# Fitting a minibinder to a DUF3168 protein

A tyrosine marks the spot where a strand of this target gives way to a loop rich in isoleucine, proline and leucine, with a short helix nearby. The target is a DUF3168 domain-containing protein from an unclassified Symbiopectobacterium, and the binder is a helical protein of 77 residues. Every structure and binding effect here comes from computation, not from a laboratory test.

Target: MTETDIHPLIAGIANGNVYPYIIPLNSEGEPAISPPWVVFSFVSQLSADVLCGPAETTSSVQFDIYAKTIAQARDIRSAVIAAVSPLAPAHQMLTQEFDTETALYRATAELQFID

Starting binder: SMTLPEAYEEFLEEHADALKLQKSPEQYASLFYAYLKRLGRERGVPSLEKVSIANVQKFVKDEKNKERYRRVVERVR

Modelled complex:
């Protein structure tokens, strides 16, 4: 599983502001787009090679939603989770916080995908 | 030690699938910048870690480097 398996499912969320790993930055090193936006990252990928069986890959993908309000961030996170549900993710971990670097709320979902 | 062009070659190969989603130099310059920060930390190459985003943007917008991007990202799978 790679970035091209995830992005098509969520590409329309947050007015199309969906990027792998990092949003576009301007020459000052600041966000080149306005919130809200979604960043997704493959934070780990584990292949289980067994002695005599086929390999199974578990991908942990983190979705970070940045928005000016926590309610908006949570609503967009819910939309992301619904959009990736056809891939049957397991083990959902949800957190939320205020990100002092961006001065935005961040709602996070970490999901596991087995393929 | 590793030079910026050498780091760029590794970056393109390692991130080919993500780069299909970030086709403009402005978009993948940001990704390469993040890669350089990580690479400098993990391999102890401070010169790569210290490269500014402005210099990264200038580097990837050079026509030679745009051509390298296209050759790697548009390569048949």

All mutations are in the binder. Each variant is compared with the baseline, the best design so far.

## The edges of the site

Problem: What happens with alanine in place of loop residue Gln22 and leucine in place of Ala54 in helix 4?

Solution: The variant ranks lower. Gln22 rests against the target's Pro20, and Ala54 grazes its Ser27. The mutant cannot be placed reliably, leaving the cause unclear.

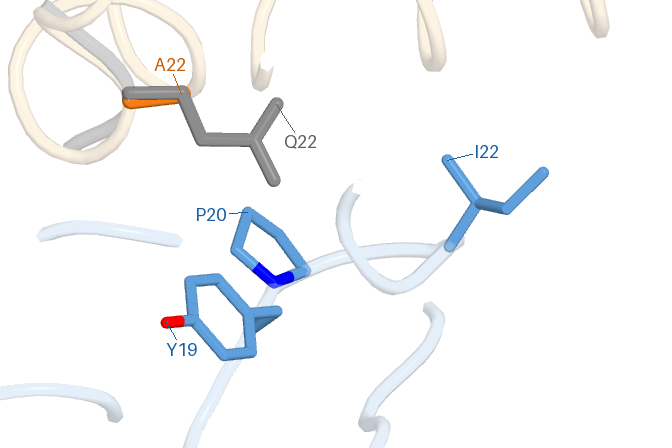
Alanine in place of Gln22, overlaid on the earlier pose near target Tyr19, Pro20 and Ile22, with the old side chain gray, the new orange and the target blue. The close-ups each come from a single predicted structure, whose polar contacts are dashed; the text follows the consensus of the predictions, so the two can differ.

Problem: What about glutamate in place of Asp17 in helix 1 and methionine in place of Ile53?

Solution: This variant is predicted to bind more tightly and becomes the baseline. Glu17 keeps touching the target's Thr2, without aspartate's close approach to the negative Glu3. Ile53 reaches only target Ser27, whereas flexible methionine also covers Leu25 and Gly29. Either gain may offset the loss of binder Gln57's hydrogen bond to the Leu25 backbone.

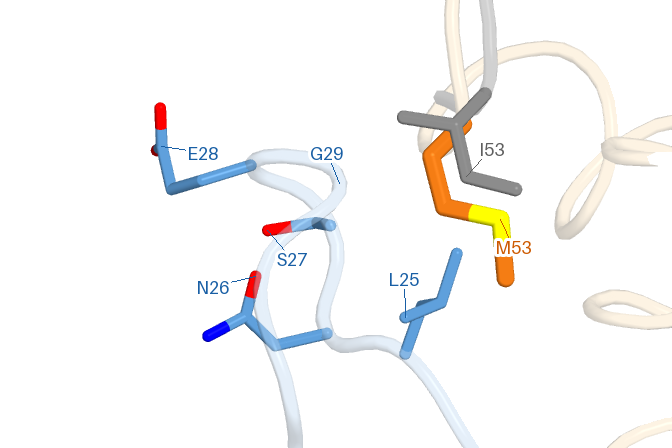
Methionine in place of Ile53, beside target Leu25, Ser27 and Gly29.

Problem: How does the binder fare with arginine in place of Glu17, leucine in place of Lys20 and lysine in place of Met53?

Solution: It ranks far lower, with no dependable pose. The original residues touch the target's Thr2, Thr4 and Leu25, respectively. Reversing a charge, removing one or putting one beside leucine could each be costly.

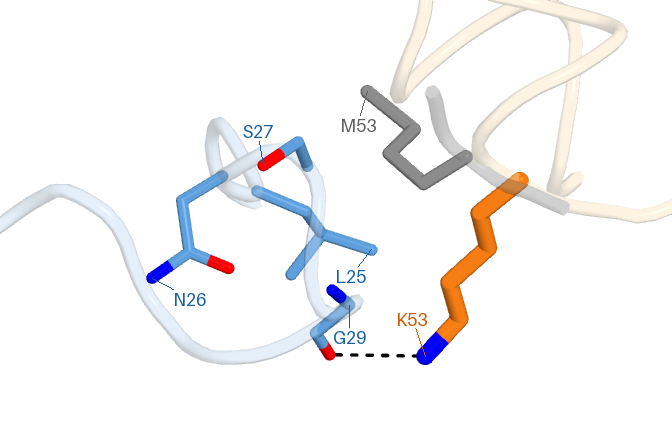
Lysine in place of Met53, near target Leu25, Ser27 and Gly29.

## Helix 2 and the target's loop

Problem: What comes of alanine in place of Gln22, now with leucine in place of Ala34?

Solution: Predicted binding is tighter, and both mutations are carried forward. Ala22 gives up the contact with target Pro20, which binder Leu21 picks up. Where Ala34 only brushes the target's Ile22, leucine lies against both Tyr21 and Ile22, plausibly burying more hydrophobic surface.

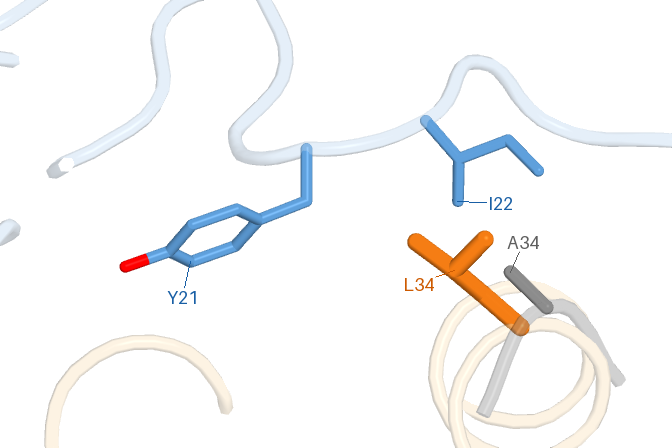
Leucine in place of Ala34, beside target Tyr21 and Ile22.

Problem: What follows from alanine in place of both Ser30 and Met53?

Solution: The variant is predicted to bind much more weakly. Ala30 touches the target's Ile22 and Leu25 but lacks serine's hydroxyl for bonding to the Leu25 backbone. Ala53 and binder Tyr33 both lose contact with Leu25, so that residue's grip seems to loosen from several sides.

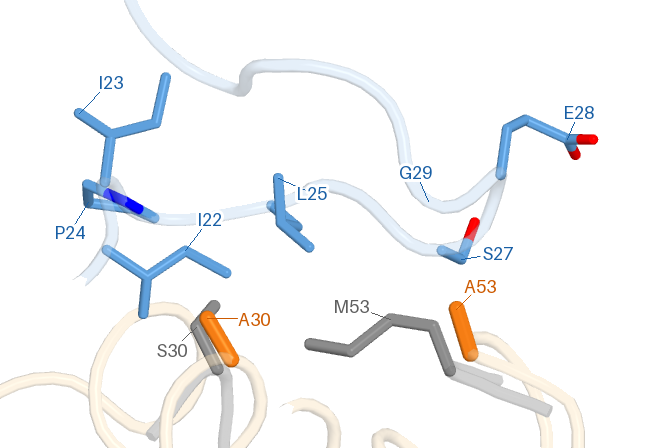
Alanines in place of Ser30 and Met53, along the target loop from Ile22 to Gly29.

Problem: How about aspartate in place of Lys23, arginine in place of Tyr28 and glutamine in place of Lys66?

Solution: The result ranks higher and is the new baseline. None of these positions touches the target steadily, before or after. Binder Gln27 gains a hydrogen bond to the target's Ile22 backbone, so the benefit may be indirect.

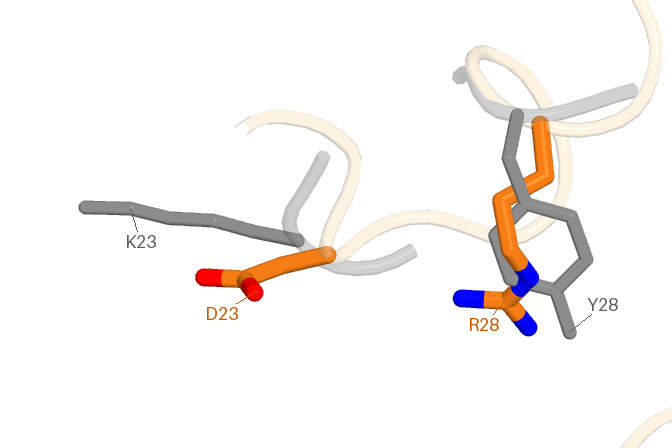
Aspartate in place of Lys23 and arginine in place of Tyr28, with no target residue close enough to draw.

## Helices 1 and 2 together

Problem: What is the effect of valine in place of Ala18, alanine in place of Lys20 and isoleucine in place of Leu34?

Solution: The design ranks much lower. Val18 keeps alanine's target neighbours, Glu3, Pro20 and Tyr21, but Ala20 falls short of Thr4, and Ile34 holds Ile22 while losing Tyr21. Binder Glu17 also ends up near the like-charged target Glu3. The blame may be shared.

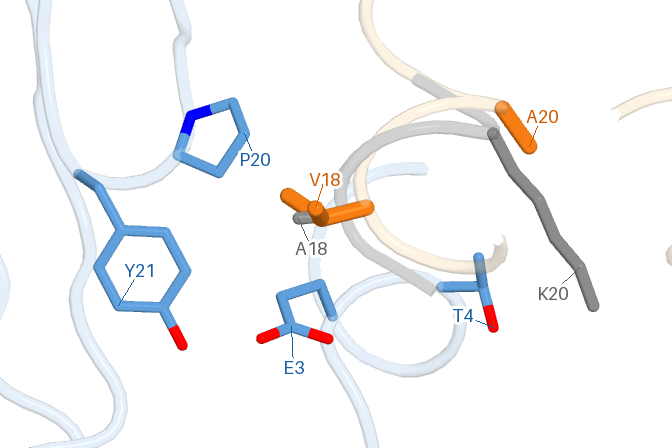
Valine in place of Ala18 and alanine in place of Lys20, near target Glu3, Thr4, Pro20 and Tyr21.

Problem: What happens with histidine in place of Glu17 and aspartate in place of Ser30?

Solution: Far weaker binding is predicted, and the pose is uncertain. In the baseline, Glu17 hydrogen-bonds to the target's Thr2 and Thr4, and Ser30 to its Leu25 backbone. Histidine may not reproduce those bonds, and aspartate brings charge to a largely hydrophobic loop.

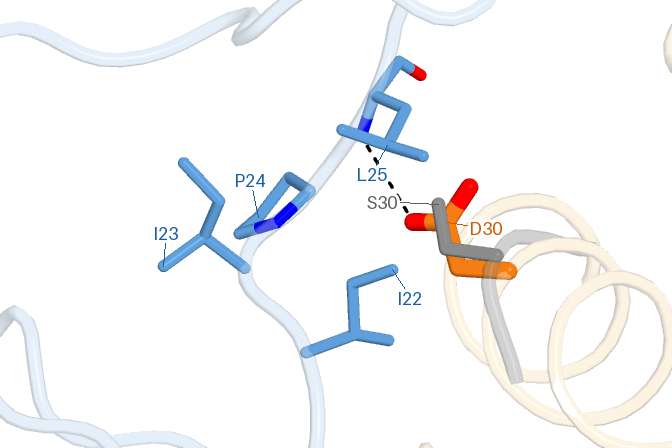
Aspartate in place of Ser30, beside target Ile22, Ile23, Pro24 and Leu25.

## Around helix 4

Problem: What about serine in place of Val51, in a loop, and alanine in place of Val56?

Solution: This pair ranks higher and joins the baseline. Neither position has a lasting target contact in either form, so the interface offers no explanation.

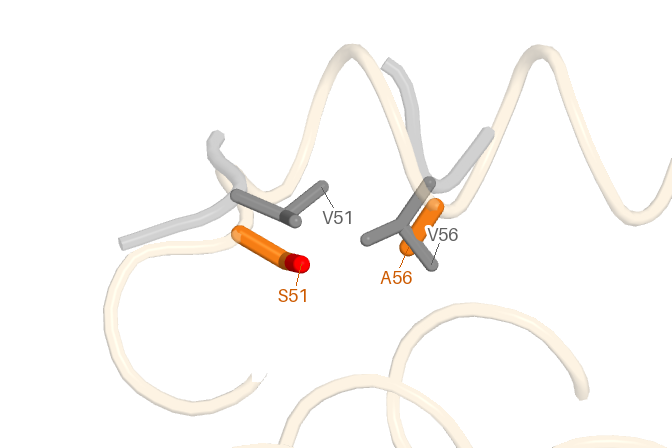
Serine in place of Val51 and alanine in place of Val56, with no target residue near enough to show.

Problem: What comes of serine in place of Lys20, tyrosine in place of Ser30 and isoleucine in place of Met53?

Solution: The variant ranks far lower and settles into no trustworthy pose. Serine may be too short for the target's Thr4, and tyrosine too bulky beside its Leu25 backbone. Isoleucine, in the starting design, covered less of that loop than methionine does.

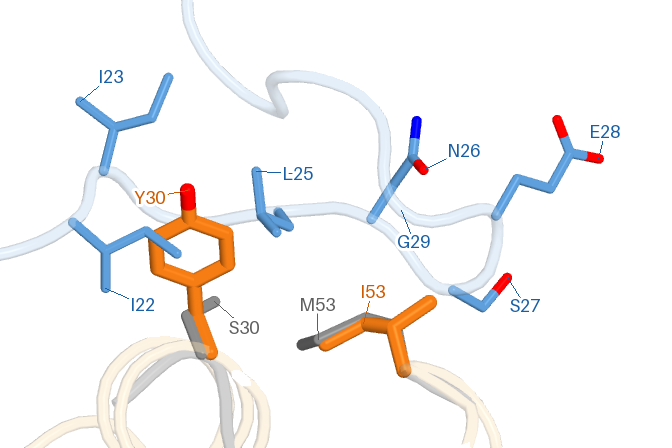
Tyrosine in place of Ser30 and isoleucine in place of Met53, overlaid on the earlier pose near target Ile22, Leu25 and Ser27.

## The hydrophobic contacts

Problem: How does the binder fare with leucine in place of Lys20 and asparagine in place of Leu21?

Solution: It is predicted to bind far more weakly, with its placement unresolved. Leu21 nestles among the target's Glu3, Thr4, His7 and Pro20, a spot that smaller, polar asparagine probably fills poorly. Losing Lys20 beside Thr4 may also count.

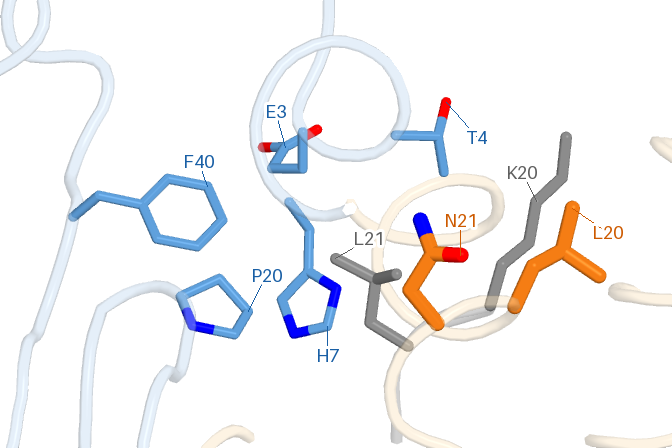
Leucine in place of Lys20 and asparagine in place of Leu21, overlaid on the earlier pose near target Thr4, His7 and Pro20.

Problem: What follows from proline in place of Glu26 and asparagine in place of Leu34?

Solution: The variant ranks lower. Position 26 stays off the interface, while Asn34 keeps the target's Ile22 but loses Tyr21, suggesting a poorer match for the aromatic ring. Hydrogen bonds to target Thr2 and Ile22 also disappear.

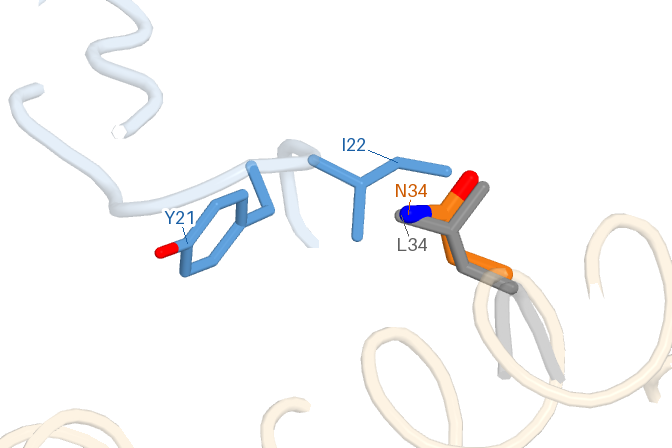
Asparagine in place of Leu34, beside target Tyr21 and Ile22.

Problem: What about tryptophan in place of Leu31 and isoleucine in place of Leu34?

Solution: Predicted binding is much weaker, and no reliable complex emerges. Both leucines lie against the target's Tyr21 and Ile22. Tryptophan may crowd position 31, and Ile34 missed Tyr21 in its earlier appearance.

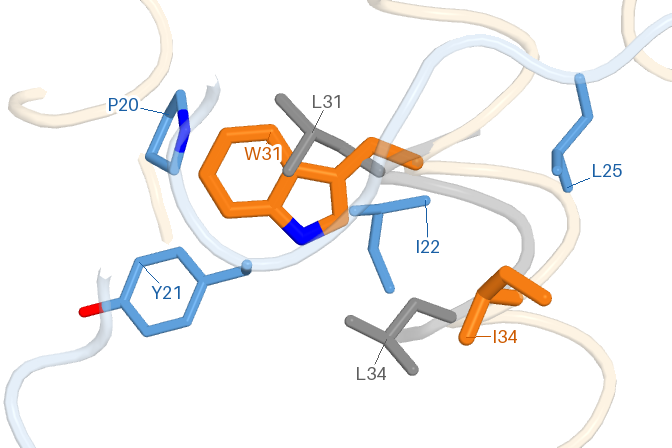
Tryptophan in place of Leu31 and isoleucine in place of Leu34, near target Tyr21 and Ile22.

Problem: What happens with phenylalanine in place of Leu21, arginine in place of Gln57 and glutamine in place of Glu67?

Solution: The combination ranks far lower. Phe21 keeps the target's Glu3, Thr4 and His7 but loses Pro20. The ring may displace helix 1, whose bond to Thr2 and lysine contact with Thr4 vanish. Arg57 still touches target Ser27 but drops the Leu25 backbone bond that Gln57 has regained. Position 67 remains off the interface.

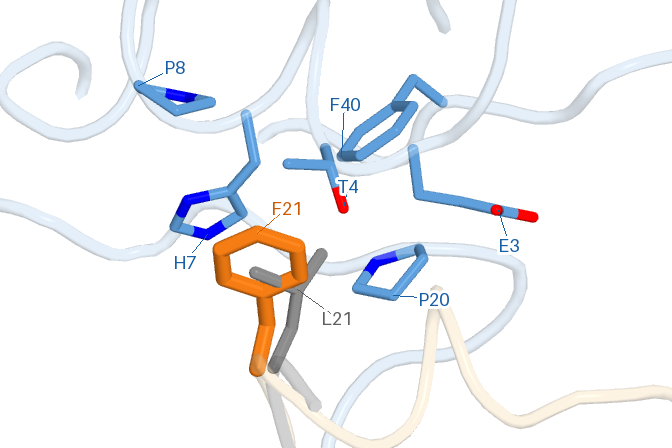
Phenylalanine in place of Leu21, among target Glu3, Thr4, His7 and Pro20.

Problem: What comes of valine in place of Gln27, tryptophan in place of Leu34 and threonine in place of Gln57?

Solution: Tighter binding is predicted, making this the baseline. Val27 keeps the target's Tyr19 but gives up Pro24 and the Ile22 backbone bond, and Thr57 leaves the interface. Trp34 retains Tyr21 and Ile22, and its broad ring may cover them well enough to compensate, though no variant tests it alone.

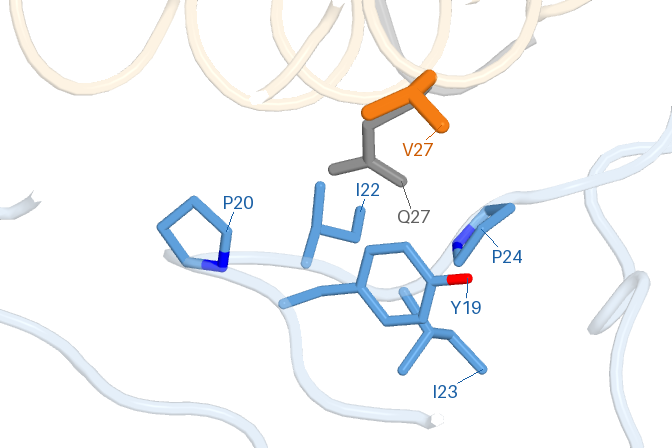
Valine in place of Gln27, near target Tyr19, Ile22 and Pro24.

Problem: How about asparagine in place of Ala18, phenylalanine in place of Trp34 and glutamine in place of Met53?

Solution: This variant ranks much lower, without a credible pose. Asparagine may crowd Ala18's spot against the target's Glu3 and Tyr21. Phenylalanine offers Tyr21 and Ile22 a smaller ring, and glutamine is more polar than methionine beside Leu25.

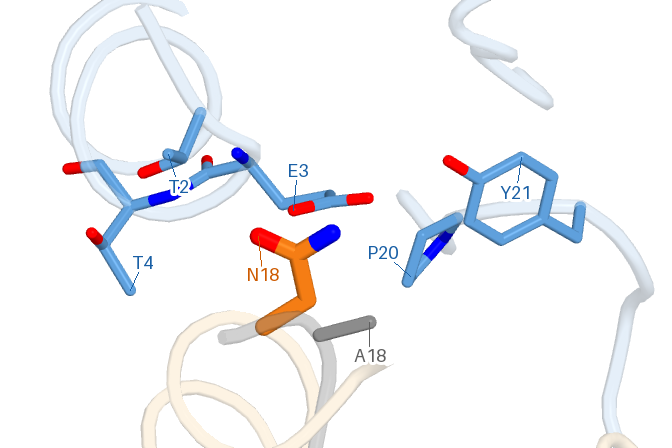
Asparagine in place of Ala18, overlaid on the earlier pose near target Glu3, Pro20 and Tyr21.

## The whole interface

The best design is the baseline that acquired Val27, Trp34 and Thr57. It ranks far higher than the start, and its modelled interface is confident.

Final binder: SMTLPEAYEEFLEEHAEALKLADSPEVRASLFYWYLKRLGRERGVPSLEKSSMANATKFVKDEKNQERYRRVVERVR

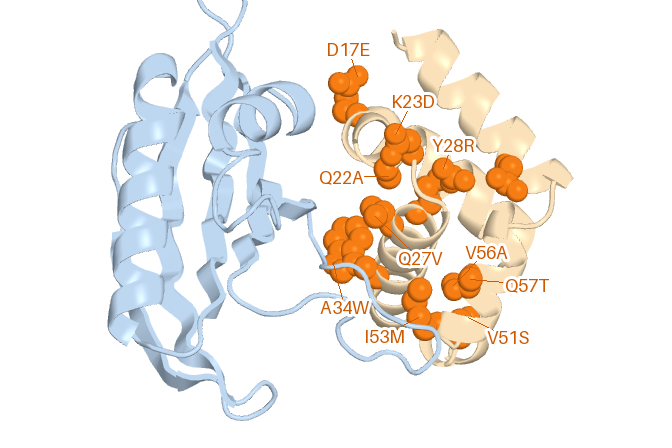
The final complex, with the target pale blue, the binder pale orange and side chains that differ from the start as orange spheres.

Because mutations come in groups, single-position preferences are inferences. On helix 1, the predictions favor Glu17 bonding to the target's Thr2 and Thr4, a small Ala18, a long Lys20 reaching Thr4, and Leu21 fitting between the target's helix and Pro20. Along the target's loop, they favor Leu31 against Tyr21, and leucine or tryptophan at 34 spanning Tyr21 and Ile22. Target Leu25 is best held by Ser30's hydroxyl at its backbone, with Tyr33 and a flexible, nonpolar Met53 alongside.

The predictions argue against extra bulk at binder positions 18, 21 and 31, replacing Glu17, Lys20 or Ser30, asparagine at 21 or 34, isoleucine at 34, and short or polar side chains at 53.